# A nanobody against an anti-anti-sigma factor

How does a binder cover a greasy patch that has charged groups around it? This site on an anti-anti-sigma factor from Ilumatobacter is mostly helical, and it mixes leucine, isoleucine and alanine with aspartate and arginine. Burying the nonpolar side chains is generally favorable, but any polar group stripped of water along with them needs a new partner.

Target sequence: MSPLGRIRERGDGTTVVDLDGDADLGALPTLHQLLTRAVDRATNVVLVDLDGLTVLDDAALGLVIGAAAAARRRGVELRLVCTEPRRRERLADTRLDQIVPVDDRTTH

Starting nanobody: QVQLQESGGGVVGPGGSLRLACAFSGRTSGILVMAWFRQTPGEERDFVAAIWWSDGSTSYGDFVEGRFTITRDNAKNTVNLQMNFLKPEDTADYYCAAYAFTSSGRLKIYWGQGTQVTVSS

The two are predicted to dock like this:
């Protein structure tokens, strides 16, 4: 089990990255590996679930933005899951939620 | 600090074309994404198009429907938006944006001043 999260597959071609804990400077290599693996495995959609994170710093956001580009090169859509209101406001204030789609529902 | 200057806005009839340019300068080494947004009075800025700096991949807002193309011109340090088949609902102020790391490692969005596009019906 990665200290930052895990990857799981849904039966519909969706790969889900369930993040947990602190996505800060110390976690960047682990986050990069998770995102890279998820993008490489996905056939349709990558969902990056932010709701388990306590901390998401700007460097980690940069990695997520990079993963969205990598997914697009493979014809795969990367989407974020974020229901926490303050984090949603942060994404909206920078308009990042319009560049990388953000869902307000967790997947089941 | 990233500095952005838009140009190319104007008035055009329905079905017409315009090409917007965004000149960027300053601390450009931290740029991750360059983008175009648009805004009508009283509304929030809506996403139009983005180009990722790492590999040149692009994305577009749903309303674009294949009519606009974002490109990067490294020789001129510009990001351009070719807009074809313009509709009255495309009338807006168009803003260039840069998502970039500051020297202190913060991820910020930088905005240009905007350029007006008017599509008269």
């Amino acid at each position: 089990m990665s200290p930052l999260g895990r990857i799981r597959e849904r039966g519909d071609g969706t790969t889900v990255v369930d993040l947990d804990g602190d996505a800060d400077l110390g976690a960047l290599p682990t986050l990069h590996q998770l995102l890279t693996r998820a993008v490489d495995r996905a056939t349709n959609v990558v969902l990056v679930d932010l709701d388990g994170l306590t901390v998401l710093d700007d460097a980690a956001l940069g990695l997520v933005i990079g993963a969205a580009a990598a997914a697009r090169r493979r014809g795969v859509e990367l989407r974020l899951v974020c229901t926490e209101p303050r984090r949603r406001e942060r994404l909206a204030d920078t308009r990042l939620d319009q560049i990388v789609p953000v869902d307000d529902r967790t997947t089941h | 600090q990233v500095q952005l200057q838009e140009s190319g806005g104007g008035v055009v009839g329905p079905g017409g074309s315009l090409r917007l340019a965004c000149a960027f300068s300053g601390r450009t080494s931290g740029i991750l994404v360059m983008a175009w947004f648009r805004q009508t009075p009283g509304e929030e800025r809506d996403f139009v198009a983005a180009i990722w700096w790492s590999d040149g991949s692009t994305s577009y807002g749903d309303f674009v429907e294949g009519r606009f193309t974002i490109t990067r011109d490294n020789a001129k340090n510009t990001v351009n938006l070719q807009m074809n088949f313009l509709k009255p609902e495309d009338t807006a102020d168009y803003y260039c944006a840069a998502y970039a790391f500051t020297s202190s490692g913060r991820l910020k969005i930088y905005w240009g001043q905007g350029t007006q596009v008017t599509v008269s019906s």

Every structure and binding effect described here is a computational prediction, and none is measured. Residues are numbered sequentially along each chain, without an antibody numbering scheme. All mutations are in the binder, and each variant is built on and compared with the current lead, the best design so far.

In the starting model, the binder's CDR2 loop lies against target I65, A69, R72 and R73. CDR3 reaches target D58 and the region around target T94, while framework residues F37, F47 and W111 cover target R95, Q98 and I99.

## CDR2 beside the target helix

Is D55→N a gain or a loss for binding? Seemingly a large gain, by the prediction. In CDR2, D55 rests against target R73 and forms a salt bridge with it. N55 gives up the charge pair but stays against R73, now with a hydrogen bond involving backbone. It also touches target A69 and hydrogen-bonds to its backbone. An amide can donate hydrogen bonds where a carboxylate cannot, which probably suits this stretch of helix. This variant becomes the current lead.

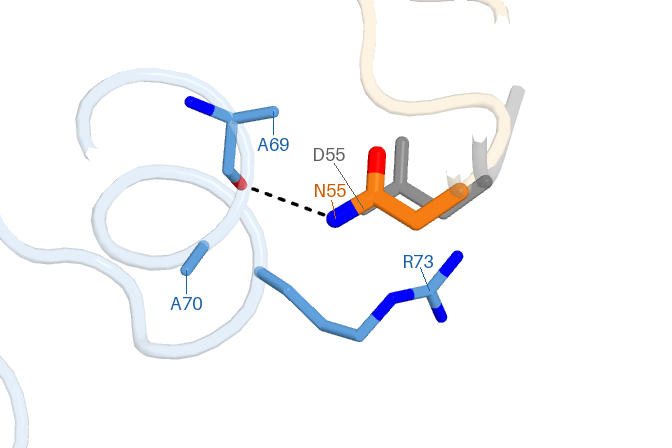
D55→N near target A69, A70 and R73, with the old side chain gray, the new one orange and target residues blue. Here and below, any dashes link polar atoms that lie close in one sampled model; the text follows the consensus of the predictions, so the two can differ.

## CDR3 and its neighboring loops

Is V33→Y + L107→A an upgrade over the current lead? No, it is a large predicted downgrade, and the binder can no longer be placed reliably. In the lead, V33 of CDR1 only grazes target I65 and I99, while L107 of CDR3 lies against target D58 and L61, with a backbone hydrogen bond to D58. Tyrosine may crowd the interface or alanine may leave a gap, but the pair cannot tell us which. Neither is kept.

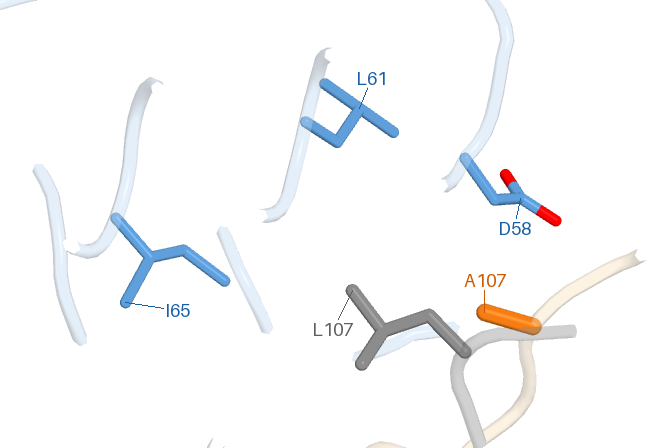
L107→A near target D58, L61 and I65.

Would Y99→W + L107→D hurt the binder's grip? Yes, it is expected to weaken binding greatly. In the lead, Y99 of CDR3 contacts target T94, L96 and I99 and hydrogen-bonds to the backbone of target T94 and R95. Tryptophan is bulkier and lacks the hydroxyl, while aspartate at 107 would put a negative charge beside target D58. Either could be responsible, and there is no trustworthy complex to inspect. The lead stands.

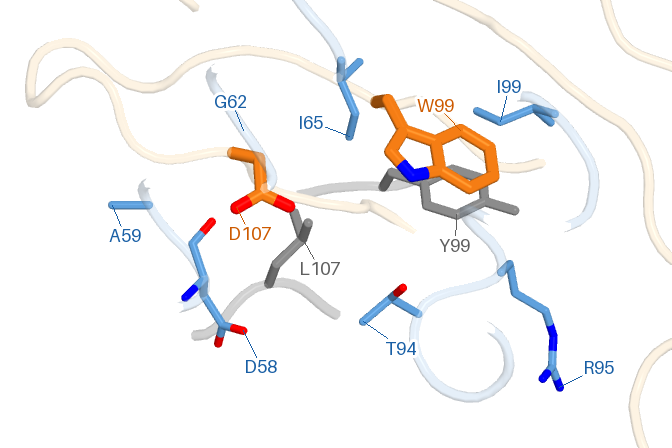
Y99→W + L107→D among target D58, A59, G62, I65, T94, R95 and I99.

How does G56→F rate as a modification? Most likely neutral for predicted binding. G56 in CDR2 just brushes target R73, and the phenyl ring finds no lasting partner, so it presumably buries little target surface. Binder Y99 also loses its hydrogen bond to the backbone of target R95, at no evident cost. The lead keeps glycine.

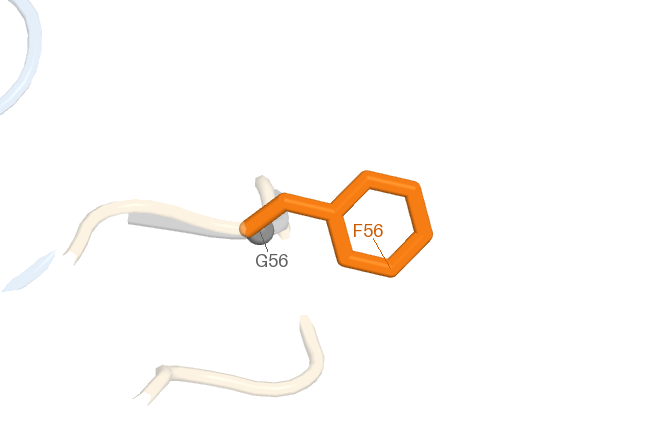
G56→F, with no target residue close enough to draw.

Does the L107→G variant retain less affinity than the current lead? Yes, it is predicted to retain far less, and it finds no dependable binding position. Glycine removes the side chain that covers target D58 and L61. Its flexibility may also unsettle the backbone hydrogen bond to D58. This isolated change suggests that losing L107 could have contributed to the two earlier failures. Leucine stays.

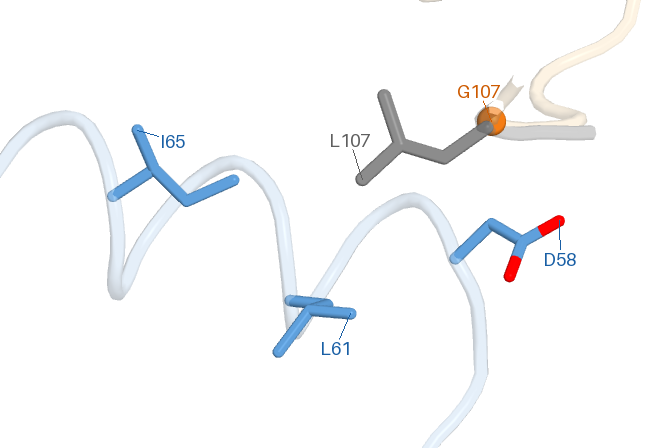
L107→G near target D58, L61 and I65.

Briefly, what does Y99→L do to binding? It improves it greatly in the model. L99 still contacts target T94, but gives up tyrosine's hydrogen bonds and its contacts with target L96 and I99. Binder F47 also loses a backbone hydrogen bond to target Q98.

In exchange, packing spreads elsewhere: binder V33 meets target I99, binder L107 meets target I65, and binder I109 meets target R95. A smaller side chain plausibly lets the surfaces settle closer, which can outweigh lost hydrogen bonds. L99 joins N55 in the current lead.

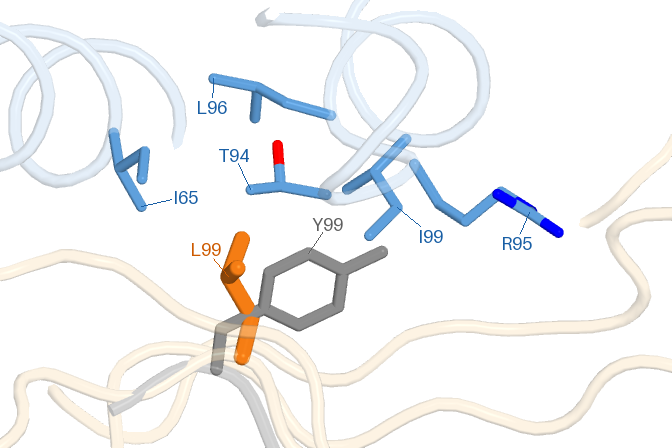
Y99→L near target I65, T94, R95, L96 and I99.

## The nonpolar center and its surroundings

Would you call W52→Y a gain or a loss? Seemingly a large loss in computed binding. W52 of CDR2 spreads across target I65, A68, A69 and I99 and hydrogen-bonds to the backbone of I65. Tyrosine is smaller and holds its donor in a different place, so it may fail to reproduce that fit in this version of the loop. The variant's placement is uncertain, and it is set aside.

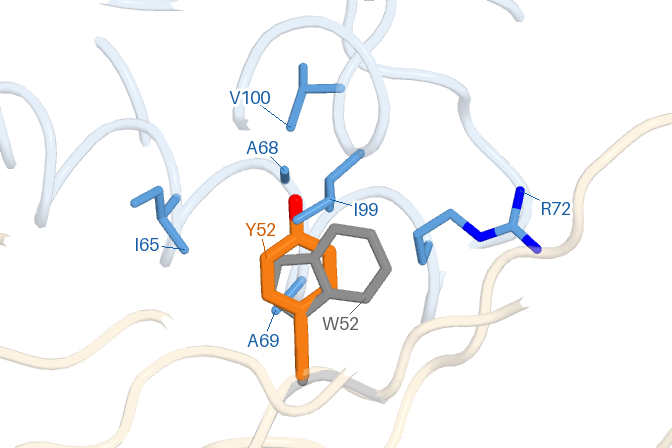
W52→Y overlaid on the earlier pose, near target I65, A68, A69, R72, I99 and V100.

Is L99→I an upgrade for binding? No, the prediction is a sideways move. This CDR3 side chain trades contact with target T94 for target L96, and binder A50 replaces binder V33 against target I99. Binder S57 and F101 lose their contacts with target R72 and G62, respectively. The position appears to accept either aliphatic shape, and the lead keeps leucine.

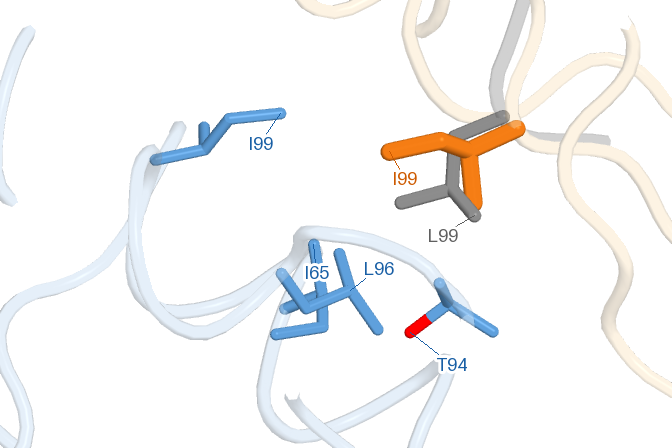
Binder L99→I near target I65, T94, L96 and I99.

Would G105→P loosen the binder's grip? No, modelled binding holds steady. Both residues merely skim target D58, and binder F37 picks up a contact with target I99. This part of CDR3 apparently tolerates proline's restricted backbone without profiting from it. The mutation is not carried forward.

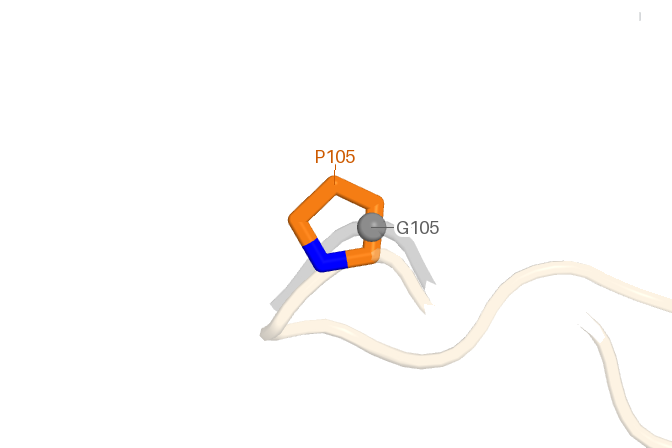
G105→P, with no target residue close enough to draw.

How would you rate W52→I? Most likely very harmful, as computed, with no reliable docking. Isoleucine is hydrophobic, but it has neither the broad ring that covers target I65, A68 and A69 nor a side-chain hydrogen-bond donor. Greasiness alone seems insufficient here, and the lead is unchanged.

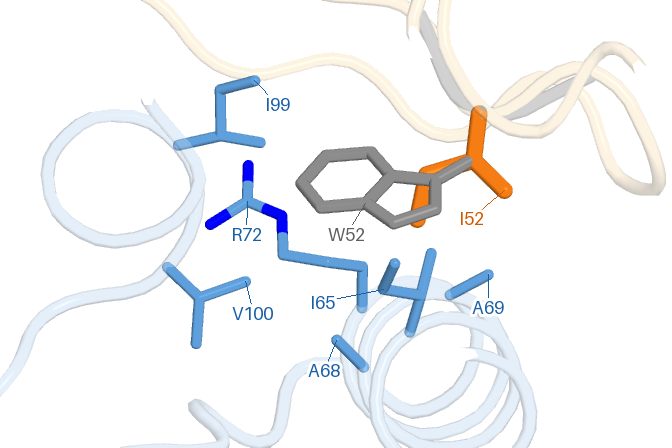
W52→I overlaid on the earlier pose, near target I65, A68, A69, R72, I99 and V100.

Does W52→Y + G56→D retain less affinity than the current lead? No, it is predicted to hold more. Y52 covers target I65, A68 and A69, without tryptophan's hydrogen bond or its contact with target I99. D56, like the glycine before it, has no stable target contact. Binder S57 also lets go of target R72, and binder L107 of target I65.

These contacts do not explain the gain. Yet W52→Y alone fails on the same lead, so D56 makes the difference when tyrosine is present, perhaps by shaping CDR2 or through long-range attraction to the target's arginines. Both mutations enter the current lead.

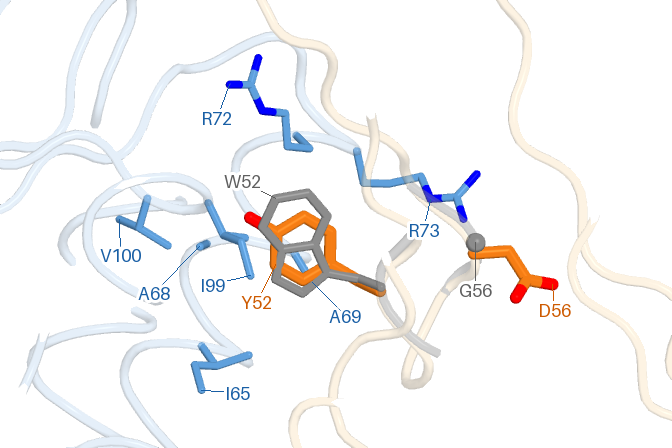
W52→Y + G56→D near target I65, A68, A69, R72, R73, I99 and V100.

## The charged edges

In short, what does D56→S + R106→Q do to binding? It severely impairs it in the prediction, leaving no convincing complex. R106 in CDR3 forms a salt bridge with target D58 that neutral glutamine cannot make. Serine, meanwhile, removes the CDR2 aspartate that seems to support Y52. The two effects cannot be separated, and both mutations are dropped.

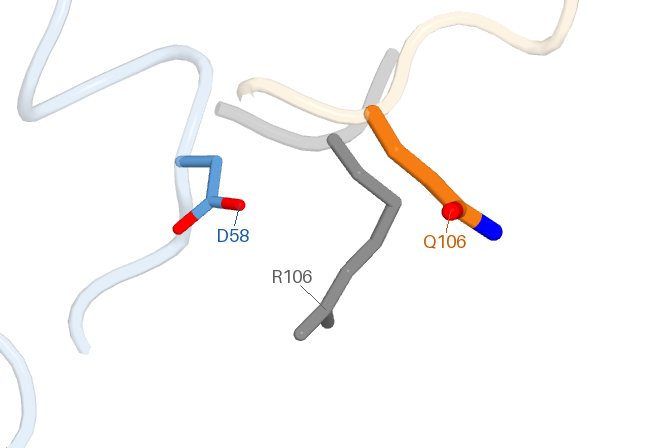
R106→Q overlaid on the earlier pose, near target D58.

Is the reversal N55→D a gain or a loss, in your view? Seemingly a loss in predicted binding. The salt bridge with target R73 returns, but asparagine's hydrogen bonds and its contact with target A69 disappear. Binder S57 also loses its hydrogen bond to the backbone of A69. Here again, backbone hydrogen bonding appears to be worth more than the charge pair. N55 stays.

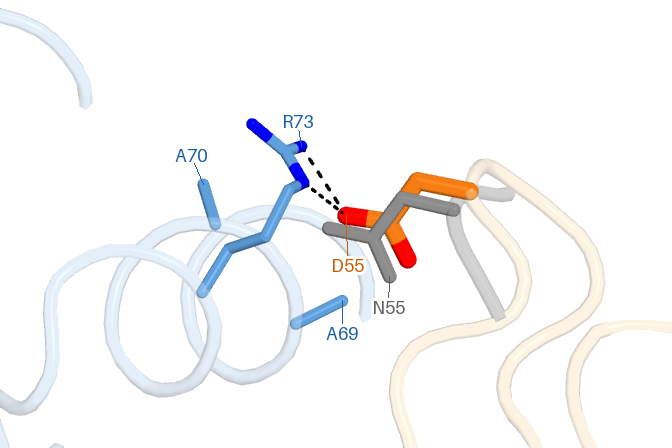
N55→D near target A69, A70 and R73.

Is T58→Y + R106→K an upgrade over the current lead? No, it is computed to be a sideways move. Binder position 58, in CDR2, only grazes target R72 with either residue. K106 keeps the positive charge but loses the salt bridge, hardly reaching target D58. That bridge therefore looks dispensable, unless the tyrosine somehow compensates. Neither mutation is adopted.

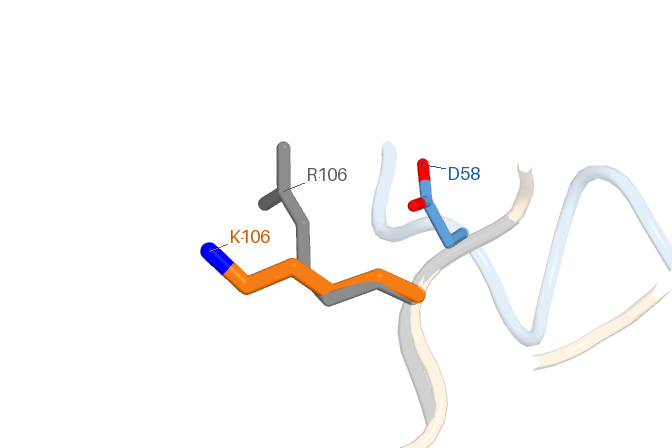
R106→K near target D58.

## Along the CDR2 face

Would Y52→A hurt the binder's hold on the target? Yes, predicted binding weakens sharply, and no clear binding position emerges. A methyl group cannot span target I65, A68 and A69 as the ring does. Together with the isoleucine result, this points to a need for a broad aromatic surface. The lead keeps Y52.

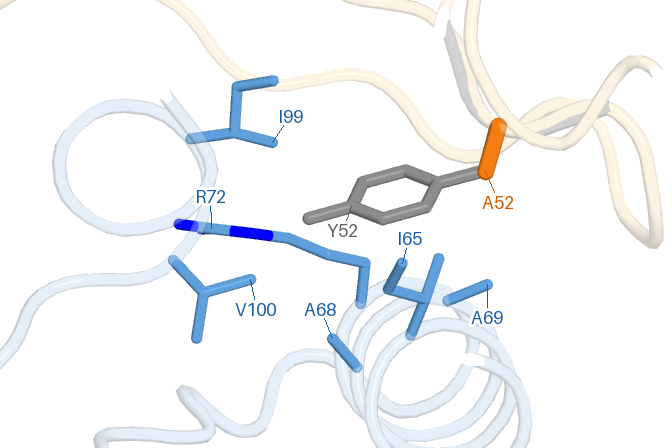
Y52→A overlaid on the earlier pose, near target I65, A68, A69, R72, I99 and V100.

How does S59→P rate for binding? Most likely very harmful, according to the model, which cannot place the variant with confidence. S59 in CDR2 makes only glancing contact with target R72 and I99, so lost contacts explain little. Proline removes a backbone NH and may distort the strand that leaves the loop. It is not kept.

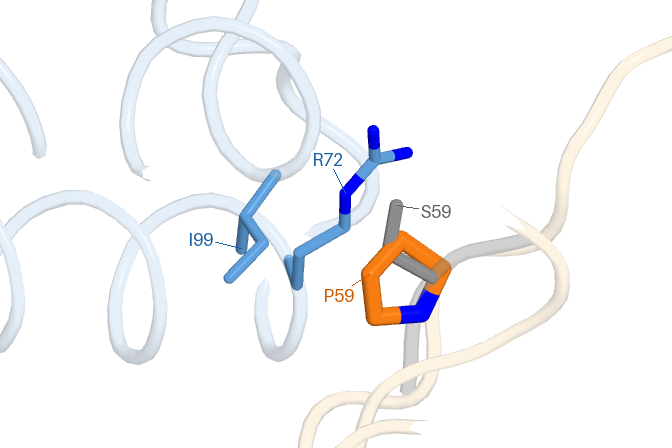
S59→P overlaid on the earlier pose, near target R72 and I99.

Does the S54→D variant retain less affinity than the current lead? No, its expected affinity is about the same. S54 in CDR2 lightly brushes target A69, and aspartate makes no persistent target contact. The new charge probably faces water, and the lead stays as it is.

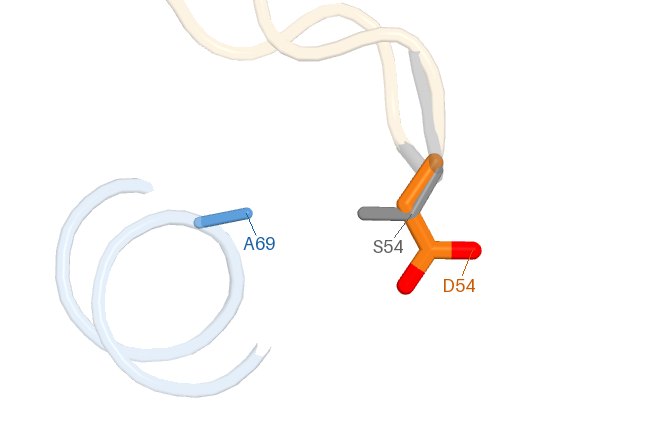
S54→D near target A69.

Briefly, how does S59→K affect binding? It is predicted to impair it badly, with no credible bound arrangement. Lysine would bring a long, positive side chain close to target R72 and I99, inviting repulsion or crowding. Since proline fails too, this lightly contacting position may need a small residue with an ordinary backbone. Serine stays.

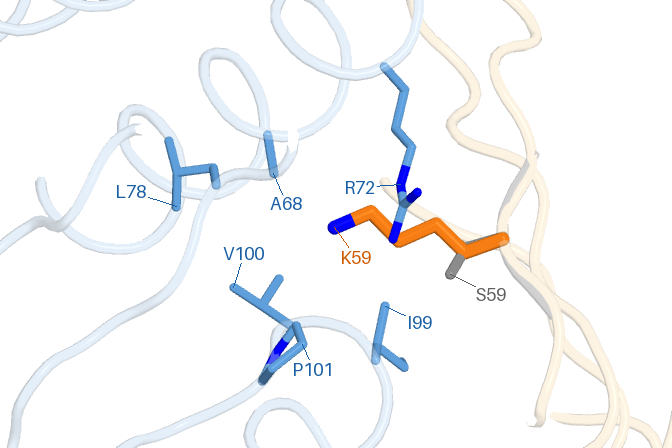
S59→K overlaid on the earlier pose, near target A68, R72, L78, I99, V100 and P101.

## The whole interface

The best design overall carries W52→Y + D55→N + G56→D + Y99→L. It is predicted to bind far better than the starting nanobody, and its interface is modelled with confidence.

Final sequence: QVQLQESGGGVVGPGGSLRLACAFSGRTSGILVMAWFRQTPGEERDFVAAIYWSNDSTSYGDFVEGRFTITRDNAKNTVNLQMNFLKPEDTADYYCAALAFTSSGRLKIYWGQGTQVTVSS

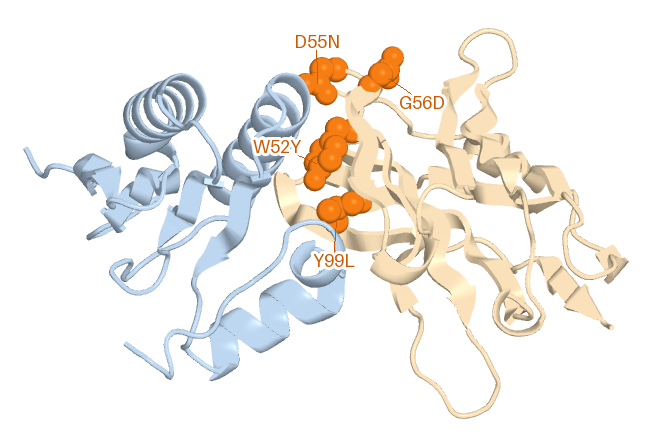
The final complex, with the target pale blue, the binder pale orange and the side chains that differ from the start as orange spheres.

In CDR2, the predictions favor an aromatic ring at binder position 52 over target I65, A68 and A69. Tryptophan serves, and tyrosine does better, but only when paired with D56 among the variants tried. At 55 they favor a neutral amide that hydrogen-bonds at target A69 and R73, with binder S57 also bonding to the A69 backbone.

In CDR3, they favor a medium-sized aliphatic side chain, leucine or isoleucine, at 99 near target T94 and L96, and leucine at 107 against target D58 and L61. Keeping a positive residue at 106 is the cautious choice, although its role is never isolated. Hydrophobic binder residues complete the modelled interface: L32 on target I65, V33 and F47 on target I99, F101 across target D58, A59 and G62, and F37, I109 and W111 around target R95.

The predictions argue against alanine or isoleucine at binder position 52, aspartate at 55, proline or lysine at 59, and stripping the side chain from 107. They give no reward for the peripheral changes S54→D, G56→F and G105→P. Overall, they favor close nonpolar packing and well-placed hydrogen bonds to the target's helical backbone over simply pairing each target charge with its opposite.